The target is an antibiotic biosynthesis monooxygenase from Propionibacteriales.

Target sequence: MLVISRFRYDEDLADRAQAELESCVSHLSLCTGYLRGTIARALDDQTLWVLTTSWEHVGAYRRAMSSYQIKMHVVPLLSYAIDEPSAYEVIFGEGATVPNEVKARGDDS

Starting binder sequence: DDDDDDRRFLRFMRRFMRRVRRIREAAFEALEAYVRRNGDRDGRRELREIVDEIVPAIVVLLYNIFMDLFDRDDDDDN

Folding the sequences together gives this model.
């Protein structure tokens, strides 16, 4: 399960953007079912930042969003995110349900 | 069942964040109008900073209330 949130910061606020988003990831990374997180900035738009996190499933994300530490340190920042869908099912690639073609083709296990 | 609750949670989160954004924007617009009428740019900056300090606390309070109500709806299933 993938969560993508995008944020606008003025170009002169890049240090604040990094500090706030890093604090967010730091708190989220302690939650059960958290897998990984990335903070990035658009190469062609220095005001646009993205926070990407991945989770074992939606239930892990939902439980994290109910915890005290996330409510206090993450939820307020998420209210500044661009109003767009943020929660995604992984259909293909890393974290998707992989067909068993490789395992099914010749494994005696 | 759990998938339905998860989708309801995700929709709740998006609607909640949208409402917070609208309230915050309206408060800032009212503040800008007040400062423009009174001509005090320093007062505008101070009030804006105060709103930005208080808004996170209000968001946490409201989020706790709505999450508690959301969880109670789950418990009321026979």
């Amino acid at each position: 399960m993938l969560v993508i949130s995008r944020f606008r910061y003025d170009e002169d606020l890049a240090d604040r953007a990094q500090a706030e988003l890093e604090s967010c990831v730091s708190h989220l990374s302690l939650c059960t079912g958290y897998l990984r997180g990335t903070i990035a900035r658009a190469l062609d738009d220095q005001t646009l930042w993205v926070l990407t996190t991945s989770w074992e499933h939606v239930g892990a994300y939902r439980r994290a969003m109910s915890s005290y530490q996330i409510k206090m340190h993450v939820v307020p920042l998420l209210s500044y995110a661009i109003d767009e869908p943020s929660a995604y099912e992984v259909i293909f690639g890393e974290g998707a349900t992989v067909p068993n073609e490789v395992k099914a083709r010749g494994d005696d296990s | 069942d759990d998938d339905d609750d998860d989708r309801r949670f995700l929709r709740f989160m998006r609607r909640f964040m949208r409402r917070v954004r609208r309230i915050r924007e309206a408060a800032f617009e009212a503040l800008e109008a007040y400062v423009r009428r009174n001509g005090d740019r320093d007062g505008r900056r101070e009030l804006r900073e105060i709103v930005d300090e208080i808004v996170p606390a209000i968001v946490v309070l409201l989020y706790n209330i709505f999450m508690d109500l959301f969880d109670r709806d789950d418990d009321d299933d026979n």

All structures and binding effects described here are predicted by computation, not measured in a laboratory.

What happens if the binder takes two edits, Arg14 to Tyr and Phe70 to His? Arg14 forms a salt bridge with target Asp83 and lies against Glu84 and Pro85, while Phe70 rests on target Arg62. Predicted binding is about the same, so the starting design remains the incumbent. Tyr14 only grazes Asp83 and His70 finds no lasting partner, suggesting that the old contacts are dispensable in this setting.

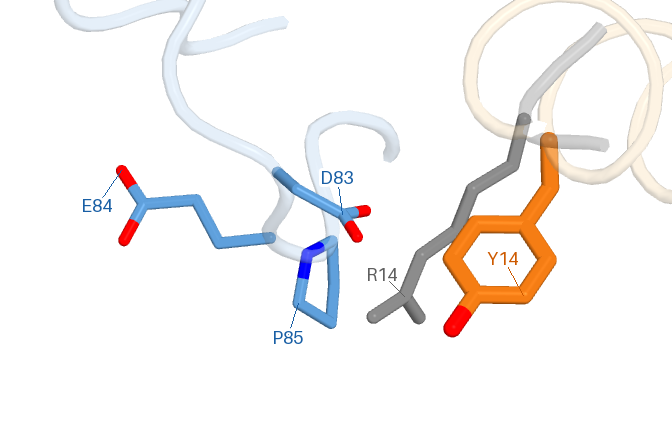
Arg14 to Tyr, with the old side chain gray, the new one orange, and target Asp83, Glu84 and Pro85 blue. Each close-up shows one of several predicted models, with close polar atoms joined by dashes; the text counts only contacts that most of the models share.

What about Phe9 to Ile with Arg24 to Lys? Phe9 sits against target Tyr61, Arg62 and Met65, and Arg24 hydrogen-bonds to target Ser79 and touches Tyr80. Predicted affinity falls sharply. The variant cannot be placed reliably on the target, so contacts cannot tell us which edit is responsible.

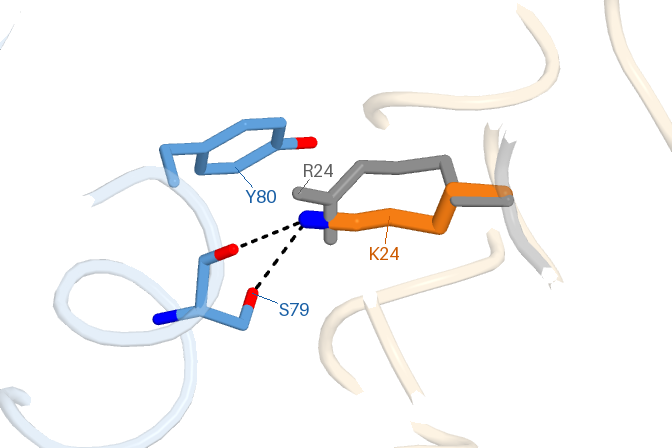
Arg24 to Lys, beside target Ser79 and Tyr80.

How does Phe9 to Asp fare alone, replacing the ring that meets target Tyr61, Arg62 and Met65? This variant is expected to be a much weaker binder. It too lacks a dependable bound structure. A small, charged side chain probably suits this largely nonpolar patch poorly, even with an arginine nearby.

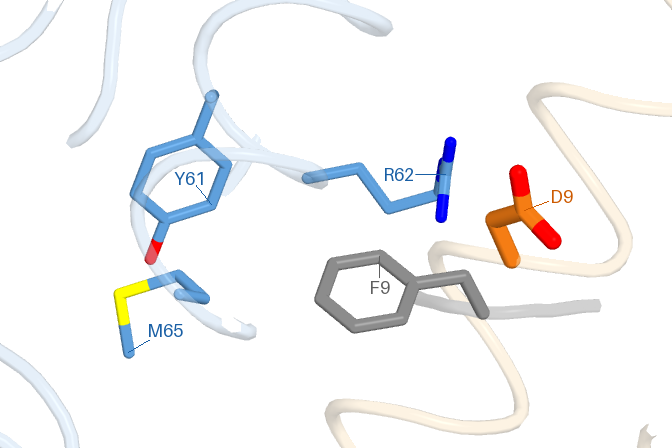
Phe9 to Asp, beside target Tyr61, Arg62 and Met65.

On the binder's second helix, what follows from Tyr63 to Trp and Asn64 to Asp? Tyr63 touches target Met65, Lys71 and Val75 and hydrogen-bonds to the Met65 backbone, while Asn64 hydrogen-bonds to Lys71. Predicted affinity is essentially unchanged, and the incumbent stays. Trp63 preserves the tyrosine's contacts, plausibly because it also combines a ring with a hydrogen-bond donor. Asp64 forms a salt bridge with Lys71.

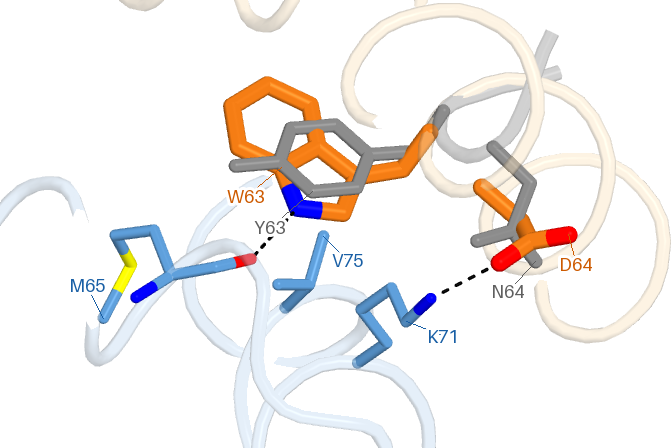
Tyr63 to Trp and Asn64 to Asp, beside target Met65, Lys71 and Val75.

And Tyr63 to Asn, at that same meeting point of target Met65, Lys71 and Val75? Predicted binding is weaker, and the binder's placement becomes uncertain. Asparagine can donate a hydrogen bond, but it likely lacks the reach and nonpolar surface of a ring.

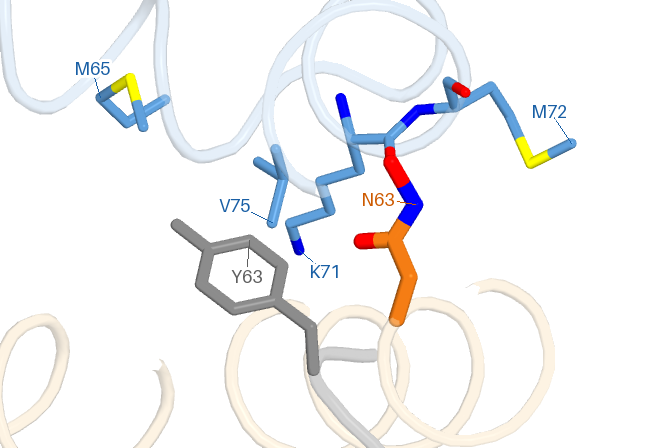
Tyr63 to Asn, beside target Met65, Lys71, Met72 and Val75.

What if Tyr63 to Trp comes with Asp71 to Asn, changing both the ring beside target Met65 and a salt-bridge partner of target Arg62? The calculation has no real preference, and neither edit is kept. Trp63 again bonds to the Met65 backbone, while Asn71 only brushes target Arg62 and Ser66. That salt bridge seems to contribute little.

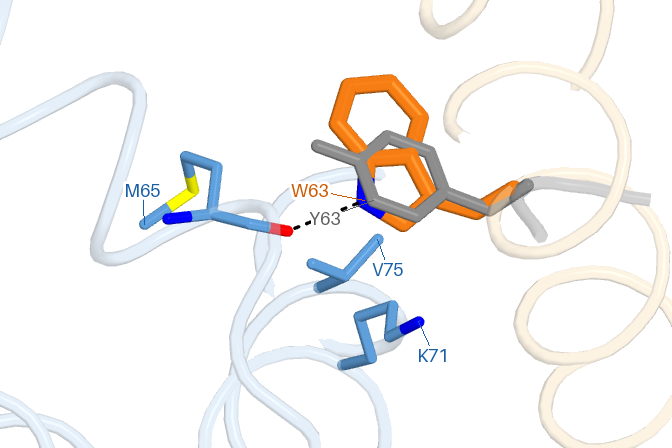
Tyr63 to Trp, beside target Met65, Lys71 and Val75.

Early in the first helix, what do Asp5 to Trp and Asp6 to Asn do? Asp5 hardly reaches target Arg62, whereas Asp6 pairs with its charge and touches target Val58. Predicted affinity holds level, leaving the incumbent in place. Trp5 leans on Arg62, and Asn6 hydrogen-bonds to it while retaining Val58. These contacts may offset the lost charge pairing.

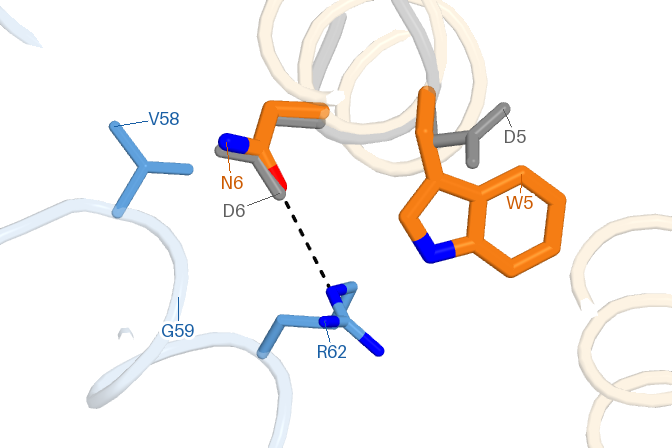
Asp5 to Trp and Asp6 to Asn, beside target Val58, Gly59 and Arg62.

What would you expect from Pro56 to Lys, where the proline sits in the second helix against target Pro76? The variant is predicted to bind more tightly and becomes the incumbent. Lys56 keeps the Pro76 contact and adds target Tyr80, despite approaching the like charge of target Arg16. The longer side chain may help, as may removing a proline, which cannot supply a helix's usual backbone hydrogen bond.

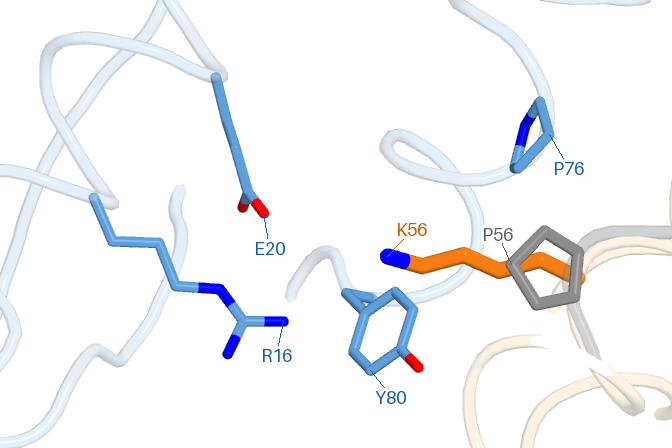
Pro56 to Lys, beside target Arg16, Glu20, Pro76 and Tyr80.

With Lys56 carried forward, how do Arg22 to Lys and Glu49 to Asp compare? Arg22 has no regular partner on the target, and Glu49 forms a salt bridge with target Arg16. Predicted binding is much the same, so both edits are dropped. Neither new residue holds a target contact. The shorter Asp49 presumably falls short of Arg16, at little apparent cost.

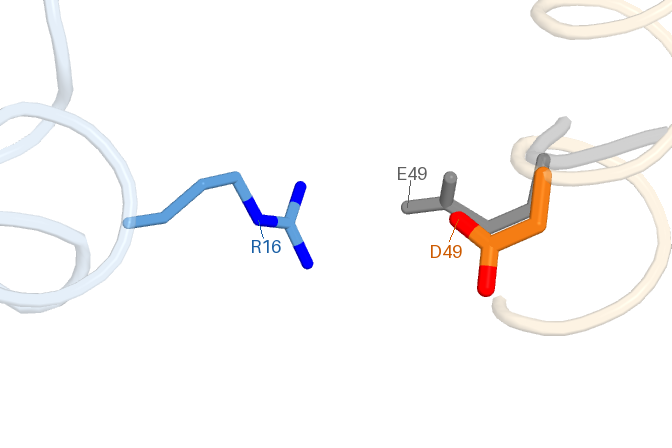
Glu49 to Asp, beside target Arg16.

What does Arg14 to Ile do, given the arginine's contacts with the target loop at Asp83, Glu84 and Pro85? It is strongly disfavored by the calculation. Ile14 just skims target Ala87, and binder Phe9 loses target Tyr61 and Met65, suggesting that the first helix shifts. The missing salt bridge is an incomplete explanation, since the Tyr14 variant also lacks it.

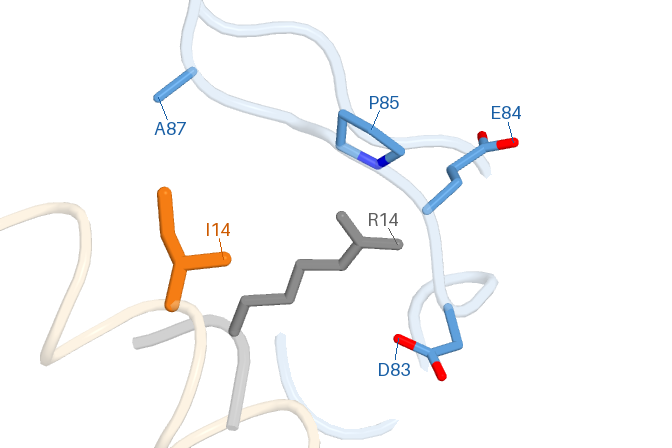
Arg14 to Ile, beside target Asp83, Glu84, Pro85 and Ala87.

How about Arg14 to Met at that loop, together with Asp52 to Lys, replacing a hydrogen-bond partner of target Tyr80? Predicted affinity falls steeply. Met14 settles against target Ser86 and Ala87, and binder Phe9 loses the same partners as before. Lys52 still contacts Tyr80 but brings positive charge near target Arg16. A shifted helix, repulsion or both could be responsible.

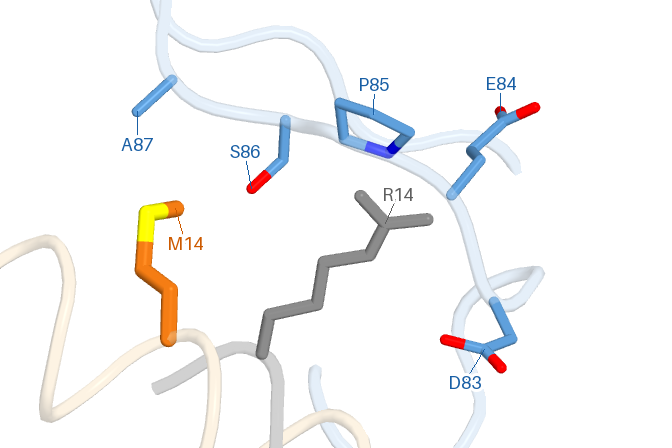
Arg14 to Met, beside target residues Asp83 through Ala87.

What comes of Val20 to Met and Asp73 to Arg, when Val20 touches target Ser79 and Asp73 has no persistent contact? Predicted binding is stronger, and both edits enter the incumbent. Met20 makes only glancing contact with Ser79 and Arg73 stays free, so their own contacts do not explain the gain. Elsewhere, binder Lys56 gains a salt bridge with target Glu20, and binder Val59 meets target Val75 and Ser79, perhaps reflecting a better-seated second helix.

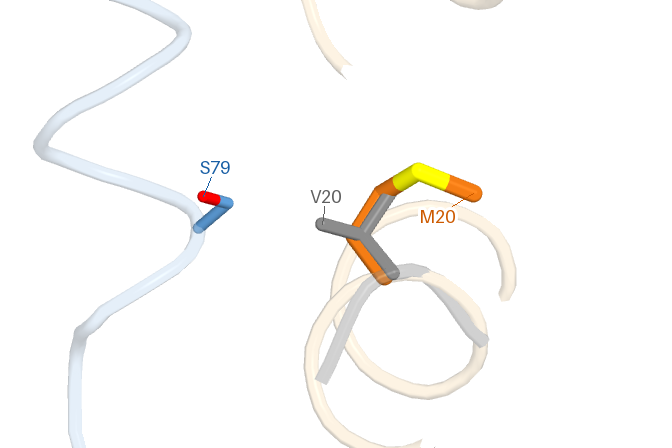
Val20 to Met, beside target Ser79.

Where do Val60 to Ile and Tyr63 to Arg lead? Val60 lies against target Met72 and Pro76, and Tyr63 against target Met65, Lys71 and Val75. The variant is predicted to bind far more weakly, with no trustworthy bound arrangement. Trading a ring for a positive charge near Lys71 is a plausible cause, though Ile60 may contribute.

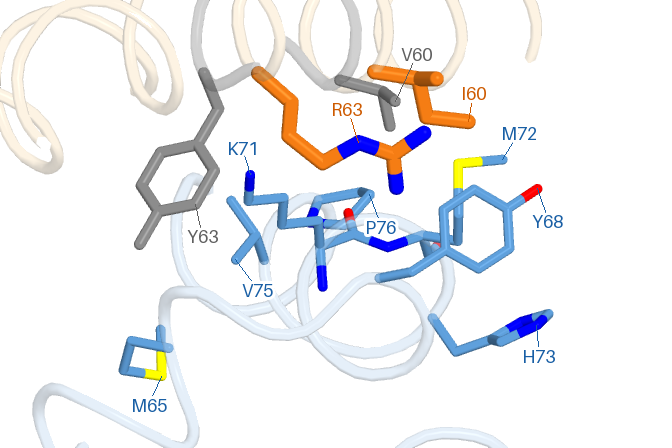
Val60 to Ile and Tyr63 to Arg, laid onto the incumbent's pose beside target Met65, Lys71, Met72, Val75 and Pro76.

What if Lys56 to Glu accompanies Val59 to Phe? Lys56 pairs with target Glu20, sits near Arg16 and touches Pro76 and Tyr80, while Val59 meets target Val75 and Ser79. Predicted binding is much weaker. Glu56 retains only Pro76, whereas Phe59 keeps the valine's partners and adds Pro76. Reversing the charge near Glu20 may hurt, but the bulkier ring could also disturb the fit.

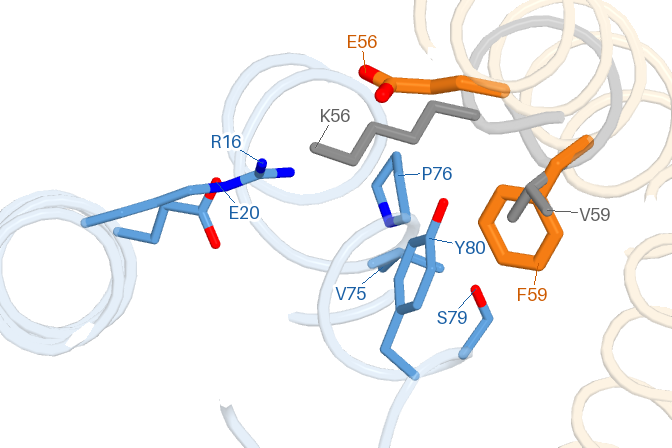
Lys56 to Glu and Val59 to Phe, beside target Arg16, Glu20, Val75, Pro76, Ser79 and Tyr80.

How does the binder respond to Asp52 to Ile and Tyr63 to Val? Asp52 now bonds with target Arg16 and Tyr80, and Tyr63 with the backbone of target Met65. The calculation heavily disfavors this variant. Ile52 loses touch with the target, and Val63 keeps target Lys71 and Val75 but gives up Met65. Neither new side chain can hydrogen-bond, and either loss may matter.

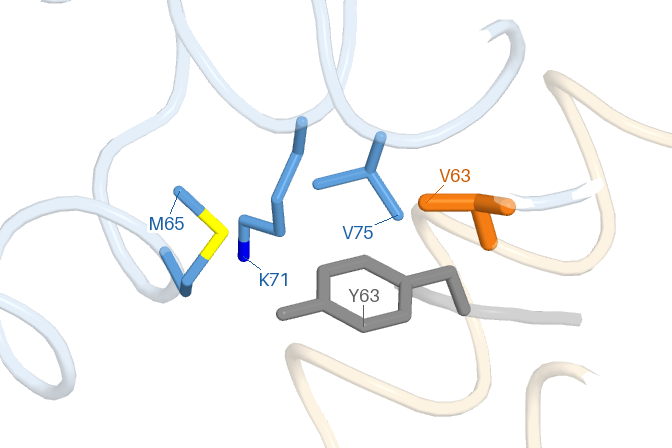
Tyr63 to Val, beside target Met65, Lys71 and Val75.

What of Arg24 to Lys and Tyr63 to Leu, with Arg24 resting on target Tyr80 and Tyr63 still bonded to target Met65? This is expected to be a far weaker binder. Lys24 keeps Tyr80, while Leu63 touches target Lys71 and Val75 but misses Met65. That points toward position 63, although Lys24 cannot be cleared, since both variants carrying it fare badly.

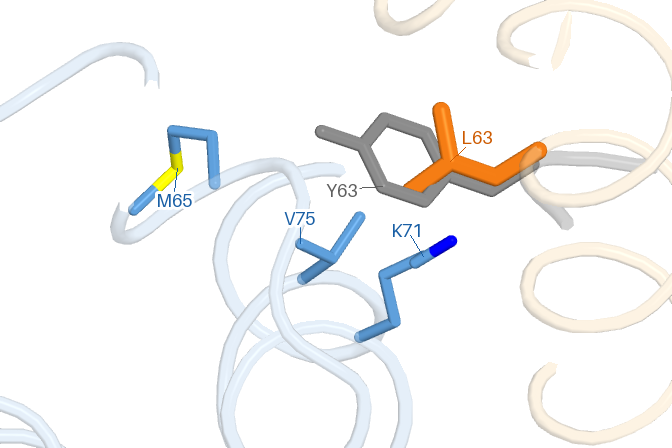
Tyr63 to Leu, beside target Met65, Lys71 and Val75.

What happens with Asp2 to Glu and Asp5 to Ile, where Asp2 has no stable partner and Asp5 only grazes target Arg62? Predicted affinity rises, and this variant becomes the incumbent. Glu2 forms a salt bridge with Arg62 and Ile5 lies against it, while binder Phe70 and Asp74 let go of it. A longer acid and a nonpolar neighbor may suit arginine's charged tip and hydrocarbon stem, though neither edit is tested alone.

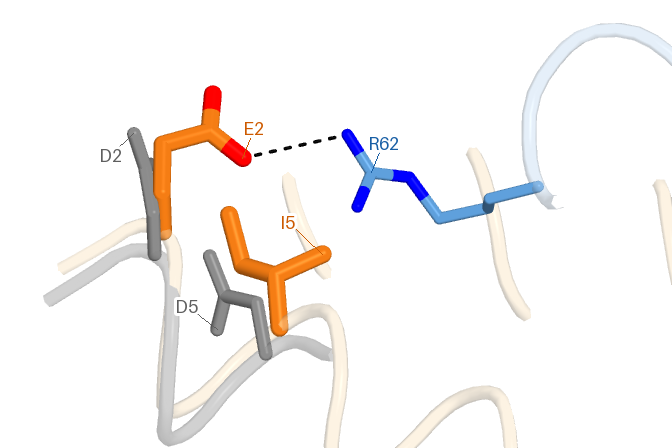
Asp2 to Glu and Asp5 to Ile, beside target Arg62.

That incumbent is the best design overall, and it is predicted to bind much more tightly than the start. It carries Asp2 to Glu, Asp5 to Ile, Val20 to Met, Pro56 to Lys and Asp73 to Arg.

Final binder sequence: DEDDIDRRFLRFMRRFMRRMRRIREAAFEALEAYVRRNGDRDGRRELREIVDEIVKAIVVLLYNIFMDLFDRRDDDDN

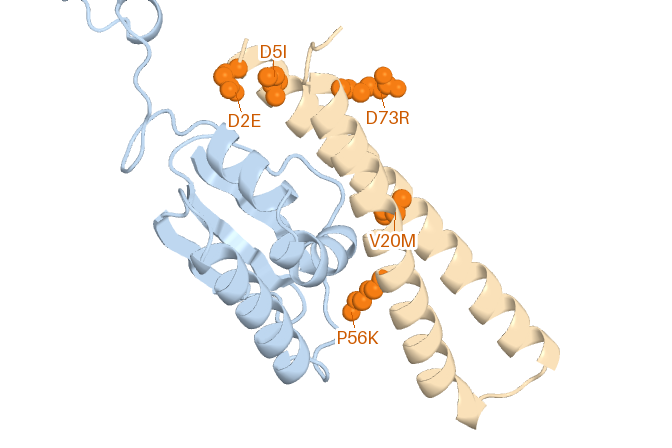
The final complex, with the target pale blue, the binder pale orange, and side chains that differ from the start as orange spheres.

So what does this target want from a binder? The predictions favor an aromatic residue on each helix beside target Met65: Phe at binder position 9, and Tyr or Trp at 63, able to hydrogen-bond to the target backbone. They favor Lys at 56, within reach of target Glu20, Pro76 and Tyr80, and the combination of Glu2 and Ile5 around target Arg62. The preferred design also keeps Arg14 by target Asp83, Asp52 by target Arg16 and Tyr80, and valines at 59 and 60, though those last three positions are never edited alone.

The calculations argue against Asp at 9, Ile and possibly Met at 14, and nonaromatic residues at 63. With less certainty, they discourage reversing the charge at 52 or 56. Several salt bridges can be lost with little predicted effect, so preserving the fit of the two aromatic residues appears to matter more than keeping every charge pair.